# Reading an Antibody Interface on a Ner Winged Helix-Turn-Helix Protein, One Change at a Time

The target is the Ner winged helix-turn-helix DNA-binding domain-containing protein from BD1-7 clade bacterium. Every structure and every outcome below is a prediction model's reading of the interface, not a laboratory measurement.

Target sequence: MSKLETTHSPAEDWHPEDIKAEIRKRCGSVAALAQANGYEKPRTFLNVLRMKYPKVEAIIADAIGVPAAEIWPSRYQDPIKIRPLNHRSVA

Starting antibody, VH and VL: VH: QVKLQQSGAEFVKAGASVKLSCKTSGYRSTTRPLHWVKQSPGQGLEWIGEILPSVGFANYNQKFKGKATLTVDKSSSTAYMHLNSLTSEDSAVYYCTSLFIDESSWGQGTTVTVSS VL: DIELTQSPLSLPVSLGDQASISCTSSQSVSSRSPINYLHWYLQKPGQSPKLLIYTVSNRASGVPDRFSGSGSGTDFTLKISRVEAADLGIYFCSQLYDVEVTFGGGTKLEIK

Computed backbone of the complex, before any changes:
């Protein structure tokens, strides 16, 4: 396997399993992070992998140590530069 | 912005223990990891470990496992580092710091001096 | 862990000179994104370290544009285009890619 790195590749959202792995490394478990922040079950944290939820995104980003916009670039676009739906959602 | 206030200098004998404190306040002080860093003369900066205040979960540099223990008292917003079995090699300045990708806040440092 | 090697360890300069400091990592500090989690701190005499540059090339708030960072892969550089007295101190690179944070050994920028 060869690893490629380019300075001009578009940033992509982190894979959901990579996000969960980082939470486990930093917090012990997703459930522990959720409970510490007032969520009885981790369902809300798991749902963030499929849909926008800025409050939970901020909690996860803080715990991981990087801005939410770097974990989910697709969710933090500049509003004035909104792209056509098929440019983003169908690609 | 995270504000970090560290406890005062410690002058202790070899073999003793010391507990250093770091009081945290400000924006996101409980949701971001709090790190501890050692600075020895001539050895630069060494990361000791981190603790996430909201959870109380800690990660350690392997070198400092058994030497340092990180804890948090949520009710007082104070993090602690316990250093045991002190030797002259533990004489250093110890920082607590909030490290984030695009910003950092550092406490003023606590000097620990270990005498024989 | 990810080892960071800085050079030079001491960099004597005259005021107004250009200065260049190298940091080499033992392994990659990025993953699926093009972002390299390589940072630069300045510790002025008697002070705590302060963030200068994050993710290779982004200046932290309040940092003058005479500071610039570059690099990719495992090789990174900090440049100061015109050294001022306020720039003297010890420069550290650091990586925040791994849970275990590491720092370079430091480069002391000092007057000839």
């Amino acid at each position: 396997m060869s690893k490629l790195e380019t300075t001009h590749s578009p940033a992509e959202d982190w894979h959901p399993e990579d996000i969960k792995a980082e939470i486990r490394k930093r917090c012990g478990s997703v459930a522990a992070l959720a409970q510490a922040n007032g969520y009885e079950k981790p369902r809300t944290f798991l749902n963030v992998l499929r849909m926008k939820y800025p409050k939970v995104e901020a909690i996860i980003a803080d715990a991981i140590g990087v801005p939410a916009a770097e974990i989910w670039p697709s969710r933090y676009q500049d509003p004035i530069k909104i792209r056509p739906l098929n440019h983003r959602s169908v690609a | 912005q995270v504000k970090l206030q560290q406890s005062g200098a410690e002058f202790v004998k070899a073999g003793a223990s010391v507990k250093l404190s770091c009081k945290t306040s400000g924006y996101r002080s409980t949701t971001r990891p709090l790190h501890w860093v050692k600075q020895s003369p001539g050895q630069g900066l060494e990361w000791i470990g981190e603790i996430l205040p909201s959870v109380g979960f800690a990660n350690y540099n392997q070198k400092f496992k058994g030497k340092a223990t990180l804890t948090v008292d949520k009710s007082s917003s104070t993090a602690y580092m316990h250093l045991n079995s002190l030797t002259s090699e533990d004489s250093a300045v110890y920082y607590c710091t909030s490290l984030f990708i695009d910003e950092s806040s550092w406490g003023q440092g606590t000097t620990v001096t270990v005498s024989s | 862990d990810i080892e960071l090697t800085q050079s030079p360890l001491s960099l004597p300069v005259s005021l107004g000179d250009q200065a260049s400091i190298s940091c080499t990592s033992s392994q990659s500090v990025s993953s699926r994104s093009p972002i390299n989690y390589l940072h630069w701190y300045l510790q002025k005499p008697g002070q705590s370290p302060k963030l200068l540059i994050y993710t290779v090339s982004n200046r932290a708030s309040g940092v003058p544009d005479r500071f610039s960072g570059s690099g990719s892969g495992t090789d990174f550089t900090l440049k100061i285009s015109r050294v001022e007295a306020a720039d003297l101190g010890i420069y550290f690179c650091s990586q925040l890619y791994d849970v275990e944070v590491t720092f370079g050994g430091g480069t002391k920028l000092e007057i000839k």

## Step 1: VH Glu50Asp

Residues are numbered sequentially along each chain. VH Glu50 sits in the second heavy-chain loop, CDR-H2, where it forms a salt bridge with target Arg26. Aspartate keeps the negative charge on a shorter side chain.

The change comes out ahead of the starting design in the prediction, so it is carried forward as the current lead. Yet Asp50 holds no lasting contact with the target, and the whole modelled binder shifts. The contacts don't explain the gain.

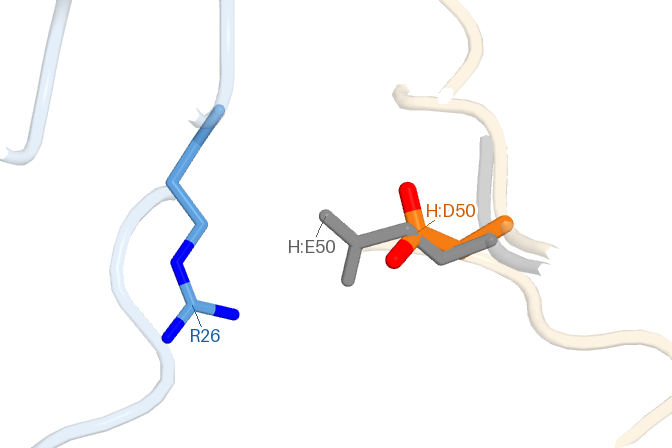
VH Glu50Asp beside target Arg26, with the old side chain in gray, the new one in orange and the target in blue. Here and below, any dashes link polar atoms that lie close in one sampled model; the text follows the consensus of the predictions, so the two can differ.

## Step 2: VH Arg28Glu + Ser54Thr + Phe57Tyr

In CDR-H1, VH Arg28 lies against target Asp62 and forms a salt bridge with it. In CDR-H2, Ser54 only grazes target Ala36 and Asn37, while Phe57 covers Arg26, Cys27 and Gly28.

Together, the three changes are strongly disfavored by the calculation, and the current lead stays. Tyr57 and Thr54 keep the contacts of the residues they replace, but Glu28 now only grazes Asp62. Two negative charges facing each other is a likely reason, though the trio doesn't isolate it.

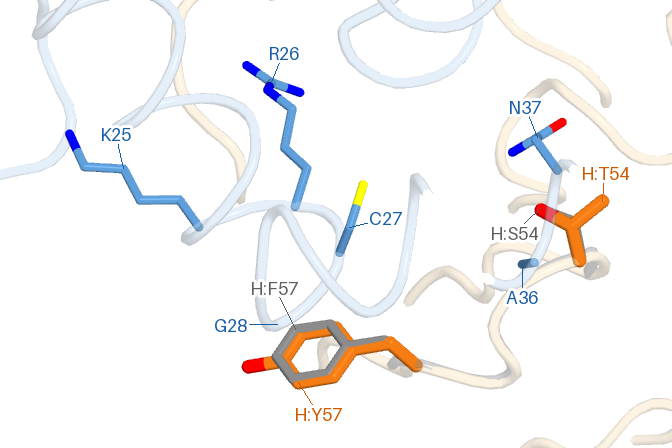
VH Phe57Tyr and Ser54Thr, with target Lys25, Arg26, Cys27, Gly28, Ala36 and Asn37.

## Step 3: VH Thr31Ala + Val55Pro + VL Ile35Asn

VH Thr31, in CDR-H1, hydrogen-bonds to target Asp62 and rests against it. VH Val55, in CDR-H2, sits on Ala32 and Leu33. VL Ile35, in CDR-L1, has no lasting contact in the current lead.

This set ranks far lower than the lead, which is kept. Ala31 still touches Asp62 but without the hydrogen bond, and Pro55 trades Leu33 for Cys27. There are gains too: Asn35 hydrogen-bonds to Glu70, VH Asp50 pairs with Arg26, and VL Asp98 reaches Lys25. These evidently don't compensate. Alanine's lack of a polar group at Asp62 may be part of the cost.

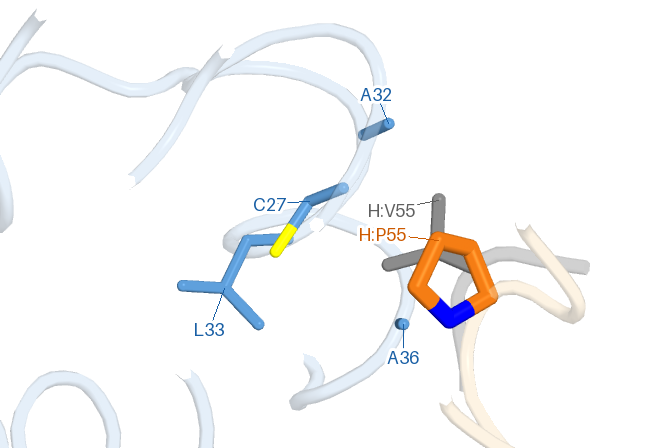
VH Val55Pro, with target Cys27, Ala32, Leu33 and Ala36.

## Step 4: VH Pro33Phe + Phe57Leu + Phe100Leu

VH Pro33, in CDR-H1, grazes target Asp62 and Ala63. Phe57 covers Arg26, Cys27 and Gly28, and Phe100, in CDR-H3, lies against Ala61, Asp62 and Gly65.

The combination is predicted to be highly deleterious, so the lead is unchanged. The model can't place this variant on the target with confidence, which leaves no new contacts to interpret. Two aromatic rings have given way to smaller leucines, a plausible cause, but Phe33 could matter as well.

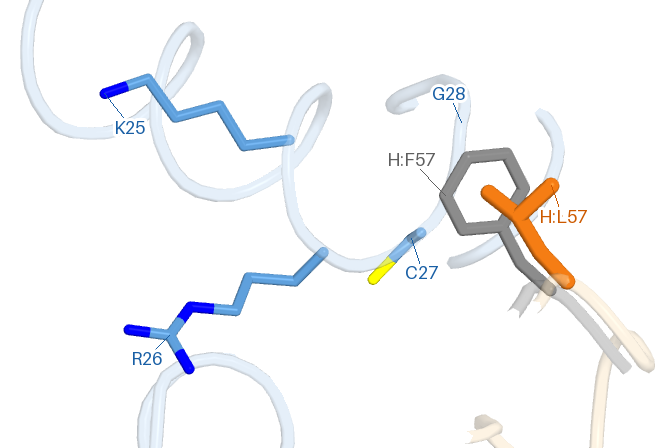
VH Phe57Leu laid onto the earlier design's pose, with target Lys25, Arg26, Cys27 and Gly28.

## Step 5: VH Phe57Asp + VL Ile35Leu + Val99Leu

VH Phe57 again covers target Arg26, Cys27 and Gly28. VL Ile35 has no lasting contact, and VL Val99, in CDR-L3, rests on Arg26.

Against the current lead, this variant falls far behind and is dropped. Once more, no trustworthy placement emerges. Aspartate could in principle attract Arg26, but it gives up the broad nonpolar surface of phenylalanine, which may be what this spot needs. The two leucines leave that unproven.

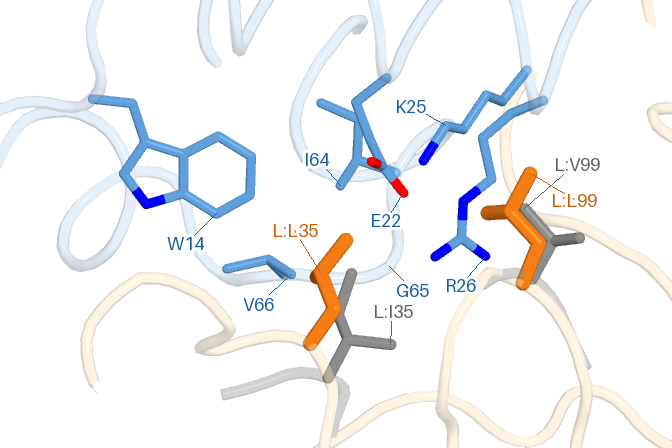
VL Ile35Leu and Val99Leu laid onto the earlier design's pose, with target residues including Trp14, Glu22, Lys25, Arg26 and Val66.

## Step 6: VL Pro34Lys

VL Pro34, in CDR-L1, has no lasting contact with the target.

Swapping it for lysine is predicted to be neutral, and the lead remains as it was. The binder shifts in the model, but Lys34 does no more than graze target Thr6. With so little contact before or after, there is probably little here to win or lose.

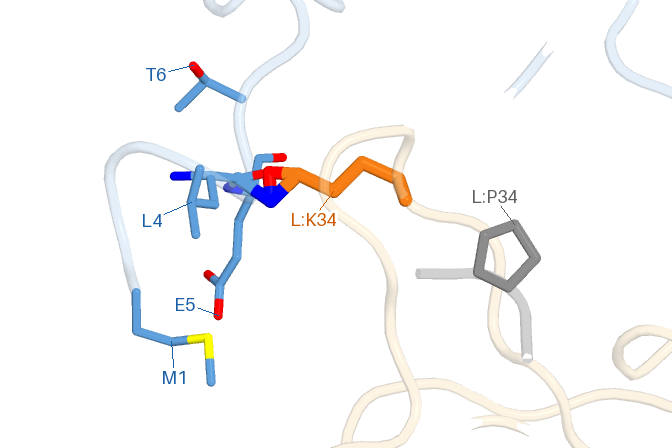
VL Pro34Lys, with the old binder laid onto the new pose and target Met1, Leu4, Glu5 and Thr6 drawn.

## Step 7: VH Leu52Lys

VH Leu52, in CDR-H2, lies against target Cys27.

Lysine here is favored by the calculation and becomes part of the current lead. Its side chain hydrogen-bonds to the backbone of Arg26 and rests against that residue, despite their like charges. As the binder shifts, VL Ser33 meets Glu70 and VL Tyr37 meets Pro67. The likely benefit is a polar group that can make a hydrogen bond leucine can't.

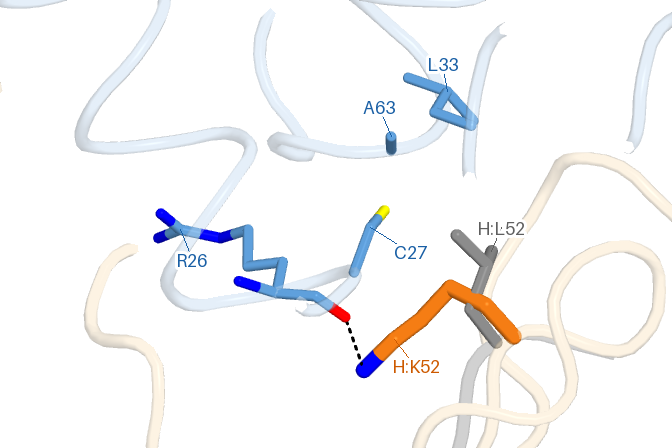
VH Leu52Lys, with target Arg26, Cys27, Leu33 and Ala63.

## Step 8: VH Arg32Met + Phe57His + Phe100Leu

VH Arg32, in CDR-H1, packs against target Asp62 and forms a salt bridge with it. Phe57 covers Arg26, Cys27 and Gly28, while Phe100 touches Asp62 and Gly65.

These changes are expected to reduce affinity severely, and they are not carried forward. The binder loses its confident placement. Methionine has no charge to offer Asp62, which may contribute, but both aromatic positions changed at the same time.

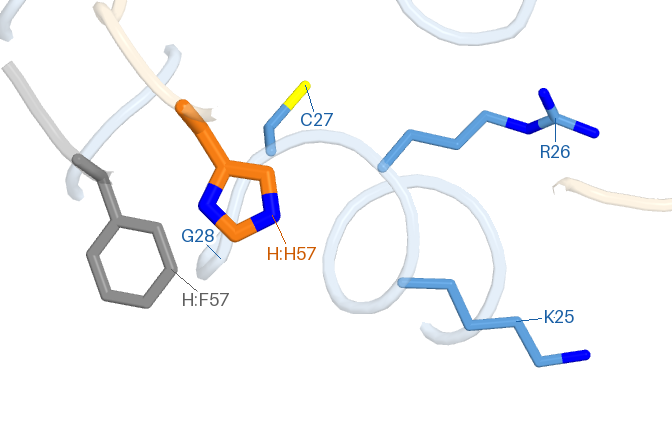
VH Phe57His, with target Lys25, Arg26, Cys27 and Gly28.

## Step 9: VL Val99Pro

VL Val99, in CDR-L3, sits against target Lys25 and Arg26 in the current lead.

Proline ranks lower, by a clear but not extreme margin, so valine stays. Pro99 keeps Arg26 and loses Lys25. Contacts also vanish elsewhere: VH Phe100 with Asp62, VL Ser33 with Glu70, and VL Tyr37 with Pro67. This is a single change, so the drop belongs to it, and the thinner interface is a reasonable explanation.

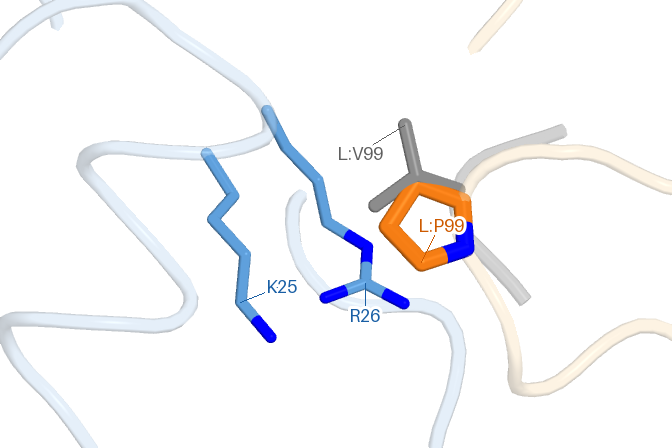
VL Val99Pro, with target Lys25 and Arg26.

## Step 10: VH Val55Arg + Phe100Val + VL Arg32Tyr

VH Val55 rests on target Cys27, Ala32 and Leu33, and VH Phe100 on Asp62 and Gly65. VL Arg32, in CDR-L1, packs against Trp14 and forms a salt bridge with Asp18.

The trio comes out far behind the lead in the prediction and is set aside. No confident placement survives. A charged arginine suits the nonpolar patch around Leu33 poorly, and tyrosine can't replace the charge pairing with Asp18. Either could be to blame.

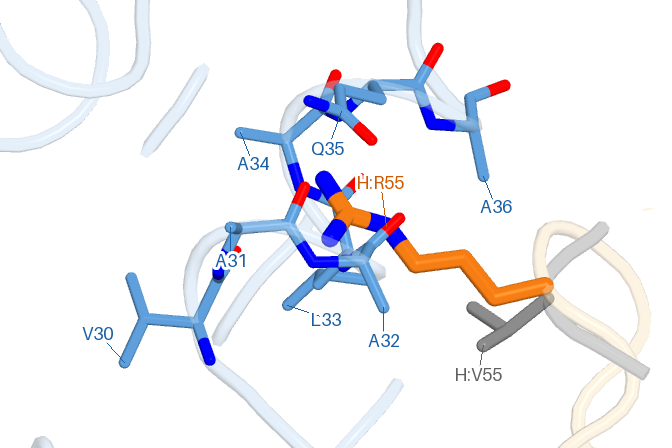
VH Val55Arg laid onto the earlier design's pose, with target residues including Ala32, Leu33 and Ala36.

## Step 11: VH Asn59Gln

The side chain of VH Asn59, in CDR-H2, hydrogen-bonds to the backbone of target Lys25.

Glutamine is predicted to be deleterious here, and asparagine is retained. Gln59 merely brushes Lys25 and Arg26, the binder shifts, and VH Val55 loses its contact with Ala32. Both residues carry the same amide group, so the extra length of glutamine is the probable problem.

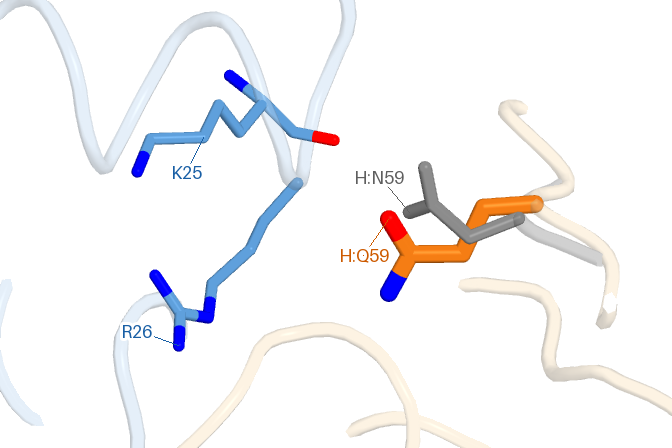
VH Asn59Gln, with the old binder laid onto the new pose and target Lys25 and Arg26 drawn.

## Step 12: VH Thr31Ser + Asp102Ser + VL Val99Ala

VH Thr31 hydrogen-bonds to target Asp62 and rests against it. VH Asp102, in CDR-H3, makes no lasting contact, and VL Val99 touches Lys25 and Arg26.

The calculation places this variant far below the current lead, which stands. Ser31 bonds to Asn37 instead of Asp62, and Ala99 holds only Arg26. VL Asp98 gains a salt bridge with Lys25, but VH Val55 loses Ala32, VH Phe100 loses Asp62, and VL Ser31 loses its hydrogen bond to Glu70. Smaller side chains at 31 and 99 may cover too little, though their shares can't be separated.

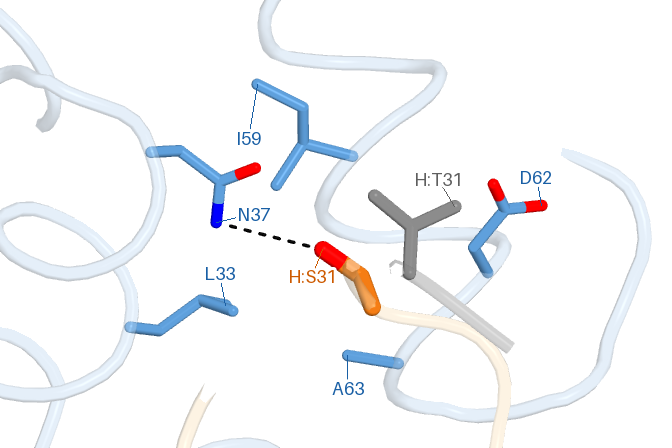
VH Thr31Ser, with target Leu33, Asn37, Ile59, Asp62 and Ala63.

## Step 13: VL Ser31Pro

VL Ser31, in CDR-L1, hydrogen-bonds to target Glu70.

Proline makes no real difference to the predicted ranking, and the lead is left alone. Pro31 touches nothing lastingly. Around it, VL Arg32 swaps Trp14 and Asp18 for a salt bridge with Glu22, close to the like charge of Lys25. VL Ser33 leaves Glu70, while VH Ser29 gains a hydrogen bond to Asp62. These gains and losses may roughly cancel.

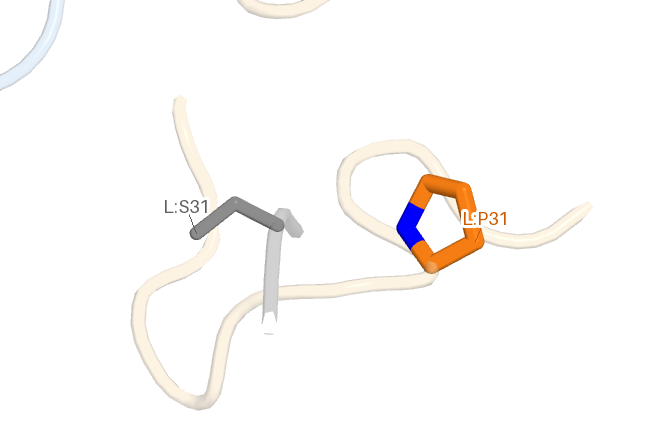
VL Ser31Pro, with the old binder laid onto the new pose and no target residue close enough to be drawn.

## Step 14: VH Ser54Tyr

VH Ser54, in CDR-H2, only grazes target Ala36 and Asn37.

Tyrosine is disfavored by the calculation, so serine remains. For all its size, Tyr54 just skims Ala36, and VL Ser33 loses its contact with Glu70. The added bulk seems to bring no useful contact of its own.

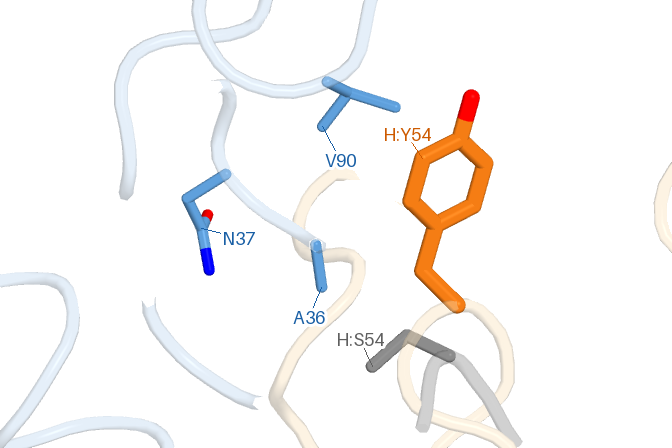
VH Ser54Tyr, with target Ala36, Asn37 and Val90.

## Step 15: VH Phe57Lys + Phe100Met + VL Ile35Thr

VH Phe57 covers target Arg26, Cys27 and Gly28, VH Phe100 lies against Asp62 and Gly65, and VL Ile35 grazes Glu70.

A large loss is predicted relative to the lead, which is kept. The model finds no dependable placement. Lysine would bring a positive charge towards Arg26 while removing an aromatic ring, a likely handicap, but the other two changes may add to it.

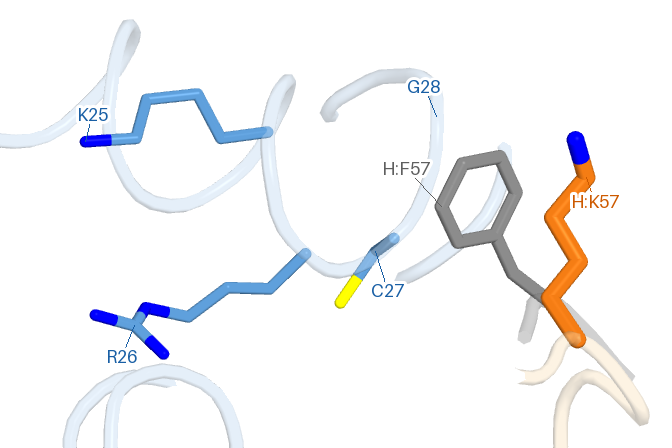
VH Phe57Lys, with target Lys25, Arg26, Cys27 and Gly28.

## Step 16: VH Lys52Leu + Ile101Tyr + VL Tyr97Ile

VH Lys52 hydrogen-bonds to the backbone of target Arg26 and rests on that residue. VH Ile101, in CDR-H3, lies against Val66 and Pro67. VL Tyr97, in CDR-L3, touches Val66, and its backbone hydrogen-bonds to Arg26.

The set ranks higher than the current lead and replaces it, returning position 52 to its starting leucine. Leu52 sits on Cys27, Tyr101 keeps Val66 and Pro67, and Ile97 keeps only the backbone bond. VH Phe100 now also reaches Ala61 and Val66, and the backbone of VL Arg32 bonds to Glu70. In exchange, VH Val55 loses Cys27, and the hydrogen bonds of VH Asn59 and VL Ser31 disappear. The wider nonpolar contact of Phe100 may help, but no single change can claim the gain.

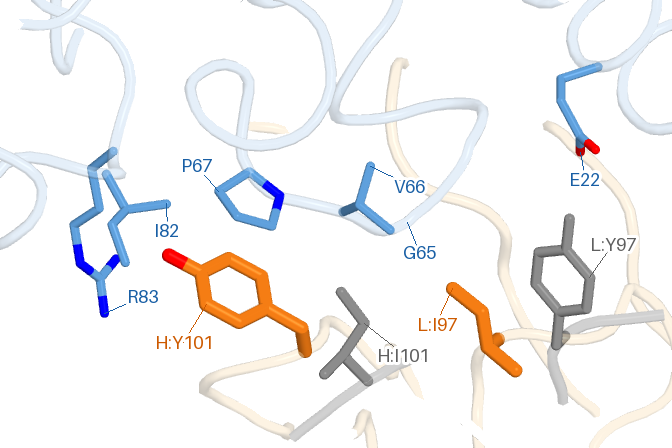
VH Ile101Tyr and VL Tyr97Ile, with target residues including Glu22, Val66, Pro67 and Arg83.

## The final design

The last lead is the best design overall, and it is predicted to rank far ahead of the start. It differs by VH Glu50Asp, VH Ile101Tyr and VL Tyr97Ile.

Final antibody, VH and VL: VH: QVKLQQSGAEFVKAGASVKLSCKTSGYRSTTRPLHWVKQSPGQGLEWIGDILPSVGFANYNQKFKGKATLTVDKSSSTAYMHLNSLTSEDSAVYYCTSLFYDESSWGQGTTVTVSS VL: DIELTQSPLSLPVSLGDQASISCTSSQSVSSRSPINYLHWYLQKPGQSPKLLIYTVSNRASGVPDRFSGSGSGTDFTLKISRVEAADLGIYFCSQLIDVEVTFGGGTKLEIK

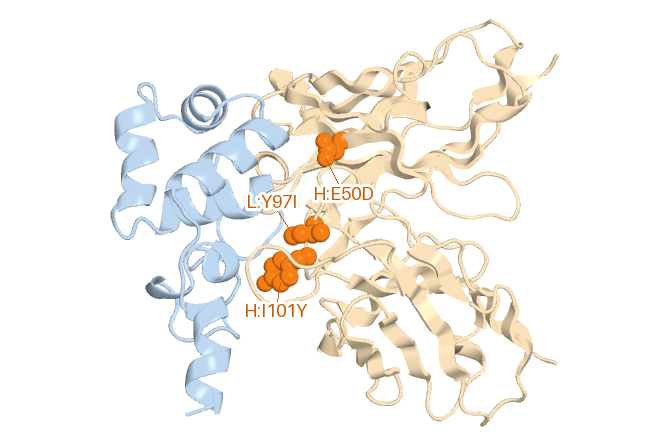
The whole final complex, with the target in pale blue, the binder in pale orange and the side chains that differ from the start as orange spheres.

## What this target wants from a binder

The predictions favor positive charge facing target Asp62, supplied by VH Arg28 and Arg32, with Thr31 adding a hydrogen bond. VL Arg32 plays a similar part at Asp18. Changes that removed these features all lost heavily, but always in company.

They also favor aromatic, nonpolar side chains at VH Phe57, over Arg26 to Gly28, and at VH Phe100, over Ala61 to Val66. Every replacement tried at either position belonged to a losing set, so the case is consistent rather than proven. VH Val55 suits the patch at Ala32 and Leu33, where proline and arginine fared badly in combinations.

Single changes give firmer guidance: keep VL Val99 rather than proline, VH Asn59 rather than glutamine, and a small serine at VH 54 rather than tyrosine. Aspartate is preferred to glutamate at VH 50, for reasons the contacts don't show. VH 52 stays open, since lysine beat leucine alone but leucine returned in a winning set. VL 31 and 34 look tolerant.

What to avoid, then, is negative charge near Asp62, loss of the aromatic rings, and added length or bulk in CDR-H2 that earns no contact.